# Designing a minibinder for a Chloroflexota histidine kinase protein

The target is a signal transduction histidine kinase dimerisation/phosphoacceptor domain-containing protein from Chloroflexota.

Target sequence: MDVIDWTLFMHDQTKLNDFINQYTGKISDDLLHQVGHDIRAQLNNIIGNMQLIKLSLISDDFTDEERDTFIAEVIGAARVIDVIVEAALKTSQ

Starting binder sequence: DSEKALLKAIAQVNEAEDELEEKLKEYIENGPNGSYKDLKAILKDFRSQIIDIIEDFLEEVEQ

Predicted structure:
Amino acid sequence: MDVIDWTLFMHDQTKLNDFINQYTGKISDDLLHQVGHDIRAQLNNIIGNMQLIKLSLISDDFTDEERDTFIAEVIGAARVIDVIVEAALKTSQ
Amino acid sequence: DSEKALLKAIAQVNEAEDELEEKLKEYIENGPNGSYKDLKAILKDFRSQIIDIIEDFLEEVEQ
Repeated sequence: MDVIDWTLFMHDQTKLNDFINQYTGKISDDLLHQVGHDIRAQLNNIIGNMQLIKLSLISDDFTDEERDTFIAEVIGAARVIDVIVEAALKTSQ
Repeated sequence: DSEKALLKAIAQVNEAEDELEEKLKEYIENGPNGSYKDLKAILKDFRSQIIDIIEDFLEEVEQ
């Protein structure tokens, strides 16, 4: 059983800067509404790819490479959530 | 089985999202009394929940 090492992959500094730029200048209610919306988009991406992972285990229509892609999408979306949280906290200081 | 793992993970994600929405609403309603420390705790707790849910799901589907 492999433990996911969240520390091996560096955060995408370009994405962090993009979210900081998007959040900078928003007032607190608008900021938190936008943060919630951006997080929800990533949660939908996670749920959709979890469904594909399950489907790949019960169907012969998927390759191992396709299943690995779905797993990478779940991990990637979780990392975008971490970036969103970091950007929101930096913008709210 | 994988279907049970999927349904559990979806339920956990939805519950975490509902809790986040509730806590952010409370944070906003506290307006001038809301603190950075409170916001940090809310967002970091949410992130930790999501990471745990994903790790548990992936472990269960690997059997």

All structures and binding effects here are predictions from modelled interfaces, not measurements.

## Polar and nonpolar contacts along both helices

What happens if the starting binder, the first template, changes glutamate 17 to tyrosine and tyrosine 36 to leucine?

Prediction: The candidate is predicted to bind worse and has no reliable pose. In the template, Glu17 forms a salt bridge with target Arg40, and Tyr36 hydrogen-bonds to target Gln93. The replacements lack the necessary charge and hydroxyl, respectively, so either loss could matter.

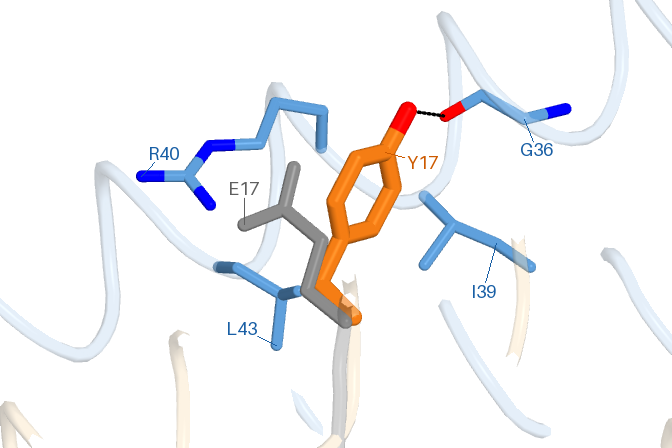
Glutamate 17 to tyrosine near target Arg40 and Leu43, with the old side chain gray, the new one orange and target residues blue. In every panel, a dashed line is a polar contact in that particular model; the description keeps to bonds found in a majority of the models.

How does the binder fare with glutamate 3 to alanine and phenylalanine 57 to leucine?

Prediction: Predicted binding is much weaker, and the pose is uncertain. Binder Glu3 only grazes target Lys54, whereas Phe57 rests on target Met50 and Ile53. A smaller leucine may cover that greasy surface less well.

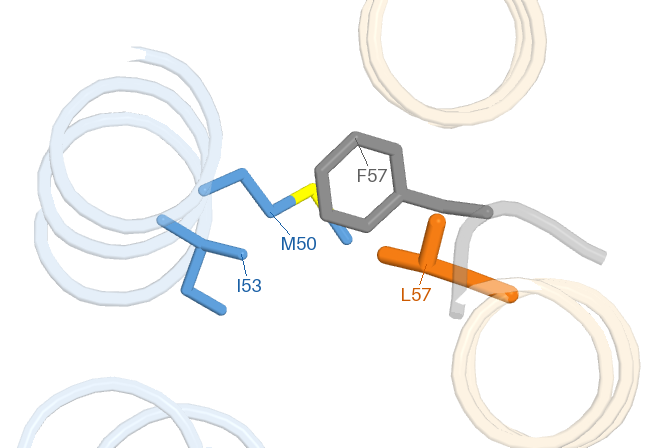
Phenylalanine 57 to leucine beside target Met50 and Ile53.

What about binder glutamate 3 to glutamine with leucine 58 to phenylalanine?

Prediction: The calculation strongly disfavors the pair, which it cannot place confidently. Glutamine removes a negative charge near target Lys54, and a rigid ring may fit poorly where Leu58 meets target Ile71.

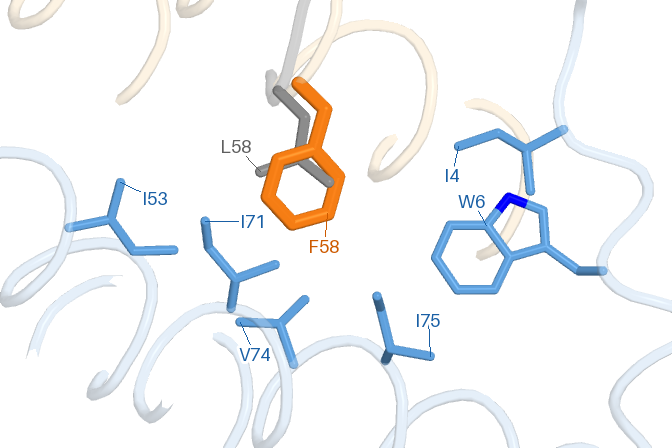
Leucine 58 to phenylalanine near target Ile4, Ile71 and Ile75.

What follows from binder serine 2 to glutamate and isoleucine 50 to phenylalanine?

Prediction: These changes are predicted to weaken binding, leaving no dependable pose. Binder Ser2 just brushes the target, while Ile50 sits against target Leu43, where a ring might crowd the interface.

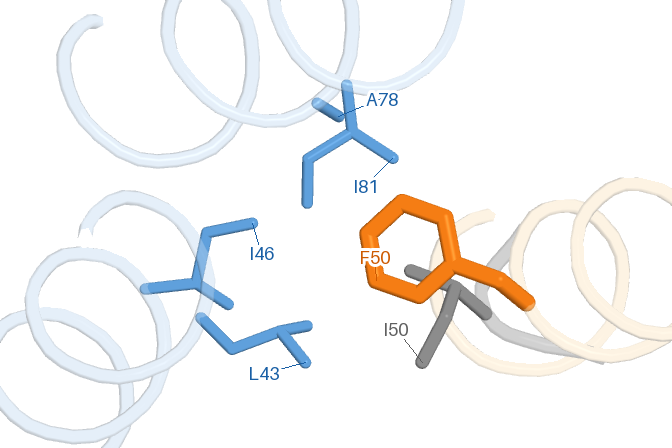
Isoleucine 50 to phenylalanine among target Leu43, Ile46, Ala78 and Ile81.

## The surfaces around target Met50 and Trp6

What is the effect of binder leucine 6 to valine and isoleucine 51 to phenylalanine?

Prediction: Predicted binding is greatly improved, and this candidate becomes the template. Binder Phe51 keeps isoleucine's contact with target Trp6 and extends to Ala78 and Asp82, plausibly filling spare room with its broad ring. The shorter Val6 retains target Met50 and Lys54 but lets go of Gln51.

Nearby, binder Ser2 settles against target Leu57, and Glu3 and Leu7 against target Lys54. Binder Ile54 loses target Ile46, and Val61 loses target Leu57. Neither change can be credited alone.

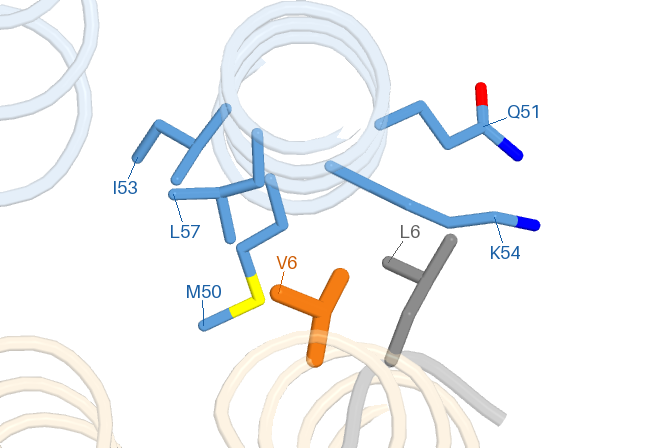
Leucine 6 to valine beside target Met50, Gln51 and Lys54.

How does this template respond to isoleucine 10 to tyrosine and leucine 39 to glycine?

Prediction: It is predicted to bind far worse, with no trustworthy pose. Tyrosine may be too bulky where Ile10 lies on target Ile47 and Met50. Glycine removes the side chain touching target Leu32 and tends to loosen helices.

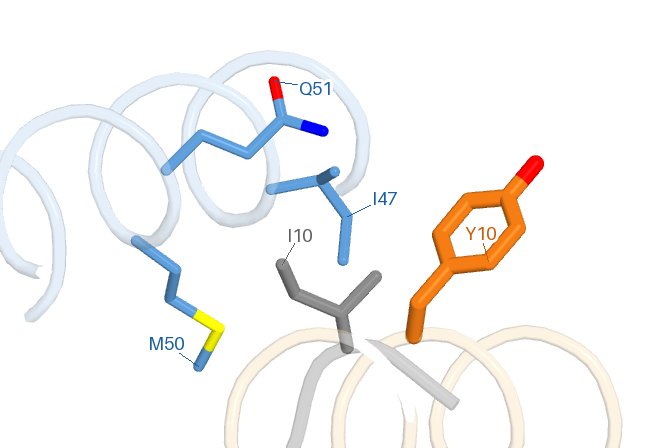
Isoleucine 10 to tyrosine near target Ile47, Met50 and Gln51.

What if binder isoleucine 54 goes to phenylalanine and leucine 58 to methionine?

Prediction: The candidate is heavily disfavored by the calculation, and its placement is unresolved. In the template, Ile54 fits against target Trp6 and Val74, and Leu58 against target Ile4, Ile71 and Ile75. Both replacements are nonpolar, so shape is the likelier problem.

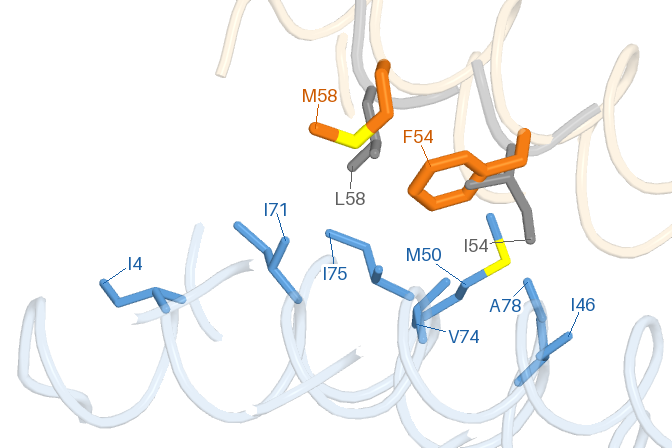
Isoleucine 54 to phenylalanine and leucine 58 to methionine near target Ile4, Ile71, Val74 and Ile75.

What comes of binder glutamate 3 to lysine, glutamate 55 to arginine and phenylalanine 57 to serine?

Prediction: Predicted binding is sharply reduced, and no convincing pose emerges. Lysine brings a like charge toward target Lys54, arginine cannot accept Glu55's hydrogen bond from target Trp6, and serine offers little cover for target Met50 and Ile53. Any of these could contribute.

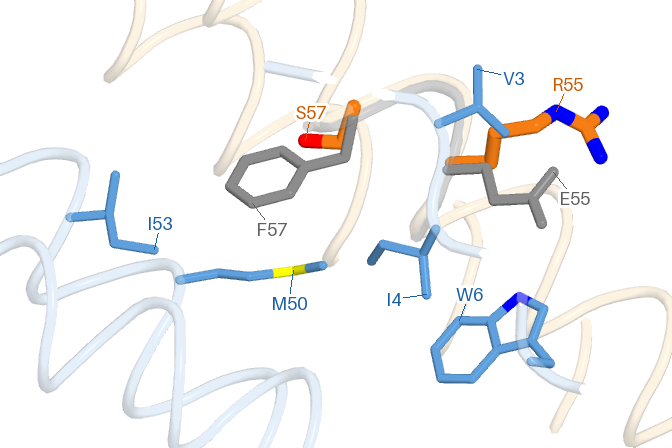
Glutamate 55 to arginine and phenylalanine 57 to serine, laid onto the template's pose near target Trp6, Met50 and Ile53.

What do binder phenylalanine 51 to tyrosine and isoleucine 54 to leucine do?

Prediction: They are predicted to weaken binding greatly. Binder Tyr51 gains a hydrogen bond to target Asp82 but loses Ala78, while Leu54 keeps isoleucine's partners and adds target Ile46. Binder Arg47, Leu58 and Glu62 lose contact with target Val85, Ile71 and Met1, respectively. The new bond may not repay the disturbed packing.

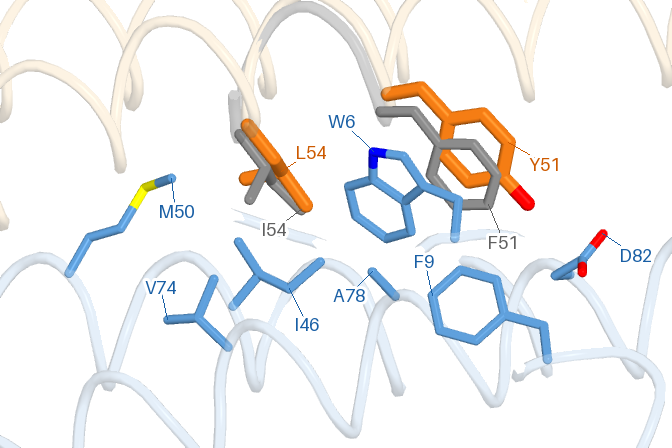
Phenylalanine 51 to tyrosine and isoleucine 54 to leucine near target Trp6, Ile46, Ala78 and Asp82.

## The long faces of the binder helices

How do binder isoleucine 10 to methionine and leucine 39 to phenylalanine perform?

Prediction: The candidate is predicted to bind much worse. Both side chains keep their old partners, with Met10 adding target Gln51 and Phe39 adding target Ala88 and Ser92. However, binder Ile28 leaves target Asp29 and Leu58 leaves target Ile71, perhaps because the added reach shifts the helices.

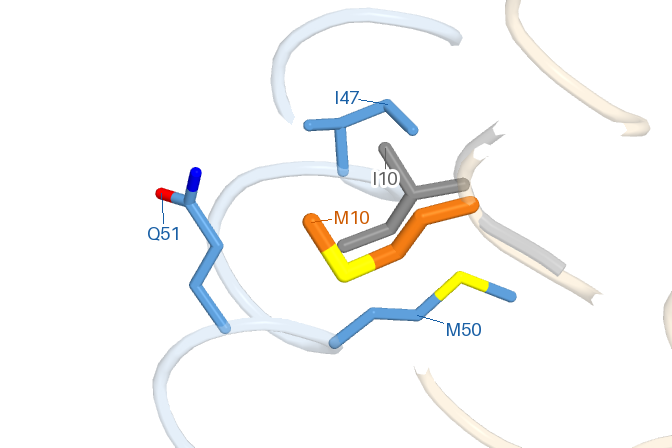
Isoleucine 10 to methionine beside target Ile47, Met50 and Gln51.

What results from binder glutamate 17 to leucine, phenylalanine 51 to leucine and leucine 58 to phenylalanine?

Prediction: Predicted binding is far weaker, with the pose in doubt. The candidate gives up the charge paired with target Arg40 and the ring against target Trp6. It also puts phenylalanine near target Ile71 again, though that change is never tested alone.

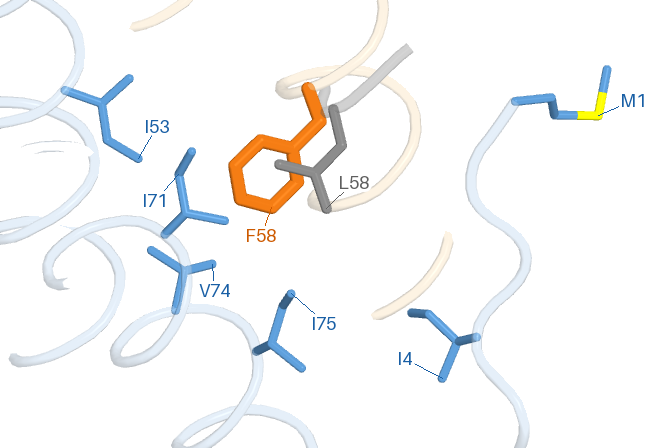
Leucine 58 to phenylalanine near target Met1, Ile4, Ile71 and Ile75.

And binder glutamate 3 to isoleucine with leucine 43 to methionine?

Prediction: The calculation disfavors this pair by a wide margin. Binder Ile3 keeps target Lys54 and adds Leu57, while Met43 retains target Val85 and Leu89. Elsewhere, binder Leu7, Ile28 and Lys44 lose target Lys54, Asp29 and Leu89, respectively. The contacts do not clearly explain so large an effect.

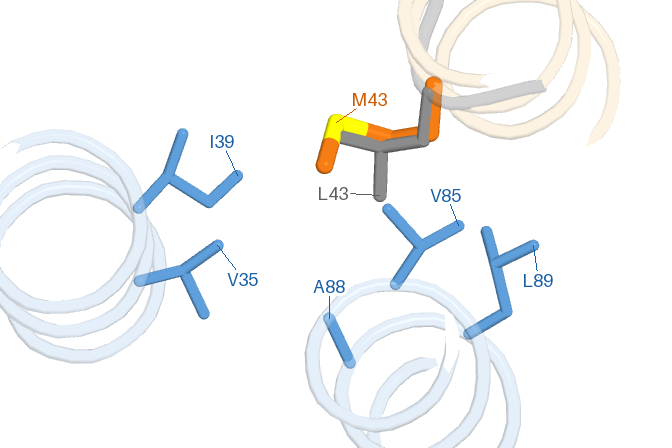
Leucine 43 to methionine near target Val85, Ala88 and Leu89.

## Around target Trp6, Arg40 and Ile71

What happens with binder asparagine 14 to glutamine and phenylalanine 51 to isoleucine?

Prediction: Predicted binding is greatly reduced. Either amide at position 14 only skims target Ile47. The restored Ile51 touches target Trp6 but misses Ala78 and Asp82, and the binder's contacts from Leu58 to target Ile71 and Glu62 to target Met1 disappear. Losing the ring is the likelier cause.

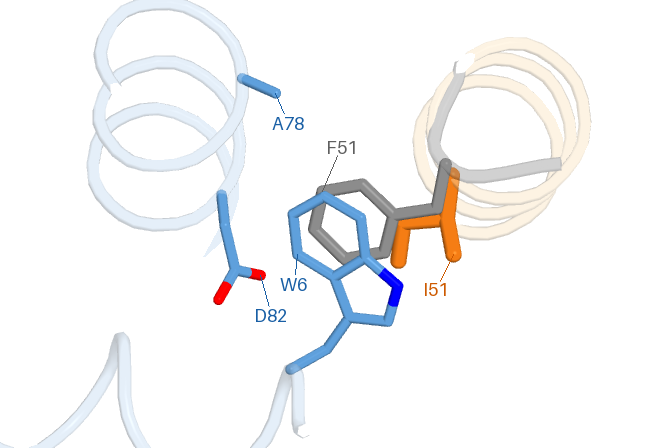
Phenylalanine 51 to isoleucine near target Trp6, Ala78 and Asp82.

How does the binder fare with glutamate 21 to aspartate, lysine 44 to arginine and phenylalanine 51 to threonine?

Prediction: This candidate is predicted to bind worse. Binder Asp21 preserves the salt bridge to target Arg40, but Arg44 makes only glancing contact with target Leu89. Small, polar Thr51 has no steady partner, probably leaving the ring's space unfilled. The same contacts with target Ile71 and Met1 vanish.

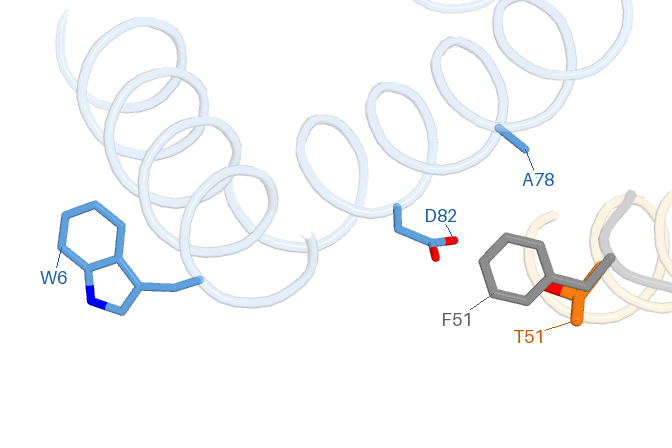
Phenylalanine 51 to threonine near target Trp6, Ala78 and Asp82.

What about binder asparagine 14 to alanine, glutamate 21 to isoleucine and glutamate 55 to glutamine?

Prediction: Predicted binding is much weaker. Binder Ala14 makes no lasting contact, and nonpolar Ile21 cannot keep the salt bridge to target Arg40. Binder Gln55 abandons target Trp6 to touch Val3 and hydrogen-bond to the Ile4 backbone. Binder Ser2 and Leu7 also lose contacts, but the displaced polar interactions may be the main cost.

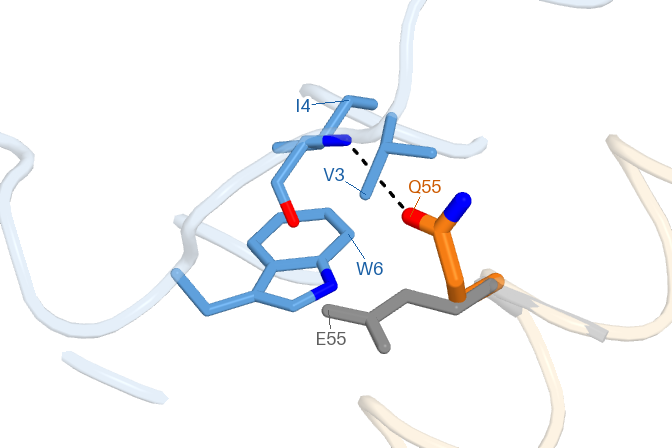
Glutamate 55 to glutamine near target Val3, Ile4 and Trp6.

What is the effect of binder glutamate 21 to threonine, lysine 44 to glutamate and leucine 58 to valine?

Prediction: The candidate is predicted to bind better and becomes the template. Binder Thr21 trades the salt bridge with target Arg40 for a hydrogen bond, and Glu17 now lies against that arginine. Binder Glu44 still touches target Leu89 despite the reversed charge. Val58 keeps target Ile4, Ile71 and Ile75, perhaps fitting more easily with less bulk. The gain cannot be assigned to one change.

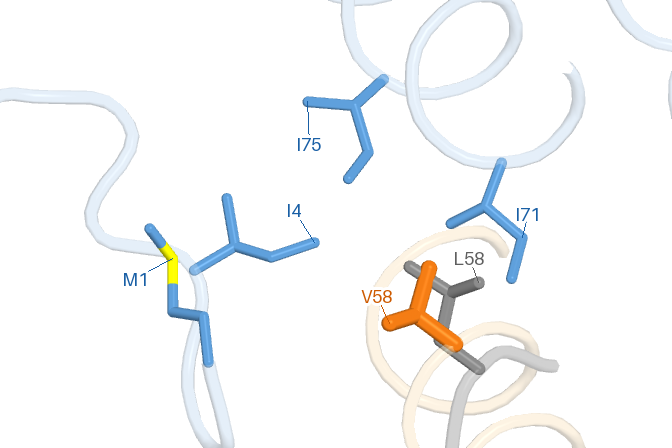
Leucine 58 to valine among target Met1, Ile4, Ile71 and Ile75.

## The whole interface

This last template is the best design overall, with a confidently modelled interface and predicted binding far stronger than the starting binder's. It carries leucine 6 to valine, glutamate 21 to threonine, lysine 44 to glutamate, isoleucine 51 to phenylalanine and leucine 58 to valine.

Final binder sequence: DSEKAVLKAIAQVNEAEDELTEKLKEYIENGPNGSYKDLKAILEDFRSQIFDIIEDFVEEVEQ

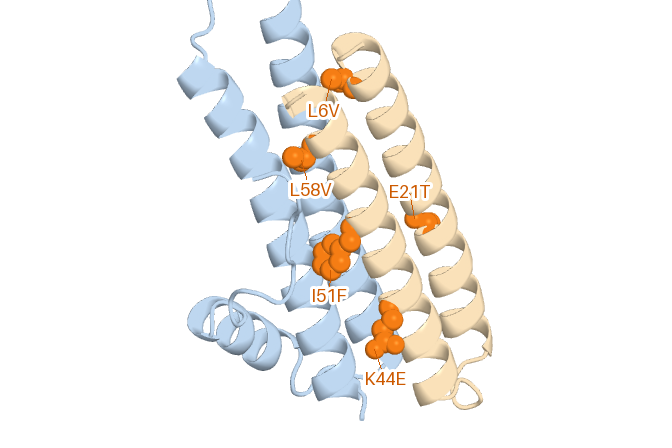
The final complex, with the target pale blue, the binder pale orange and side chains differing from the start as orange spheres.

What does this target want from a binder?

The predictions favor closely fitted nonpolar side chains along both helices, although every candidate combines changes, so individual preferences are inferred. Binder Phe51 suits the surface of target Trp6, Ala78 and Asp82, and Phe57 covers target Met50 and Ile53. Compact, branched binder residues serve elsewhere: Val6 and Ile10 at target Met50, Ile50 at Leu43, Ile54 at Trp6 and Val74, and Val58 at Ile71. Binder Leu39 and Leu43 cover target Leu32 and Val85, respectively.

The favored design also keeps polar partners: binder Thr21 for target Arg40, with Glu17 alongside, Tyr36 for Gln93, Arg47 for Asp82 and Glu55 for Trp6. The predictions argue against replacing either phenylalanine, stripping away these polar partners, or adding rings at binder positions 10, 39, 50, 54 and 58. Extra local contacts do not guarantee stronger predicted binding, especially when packing elsewhere is lost.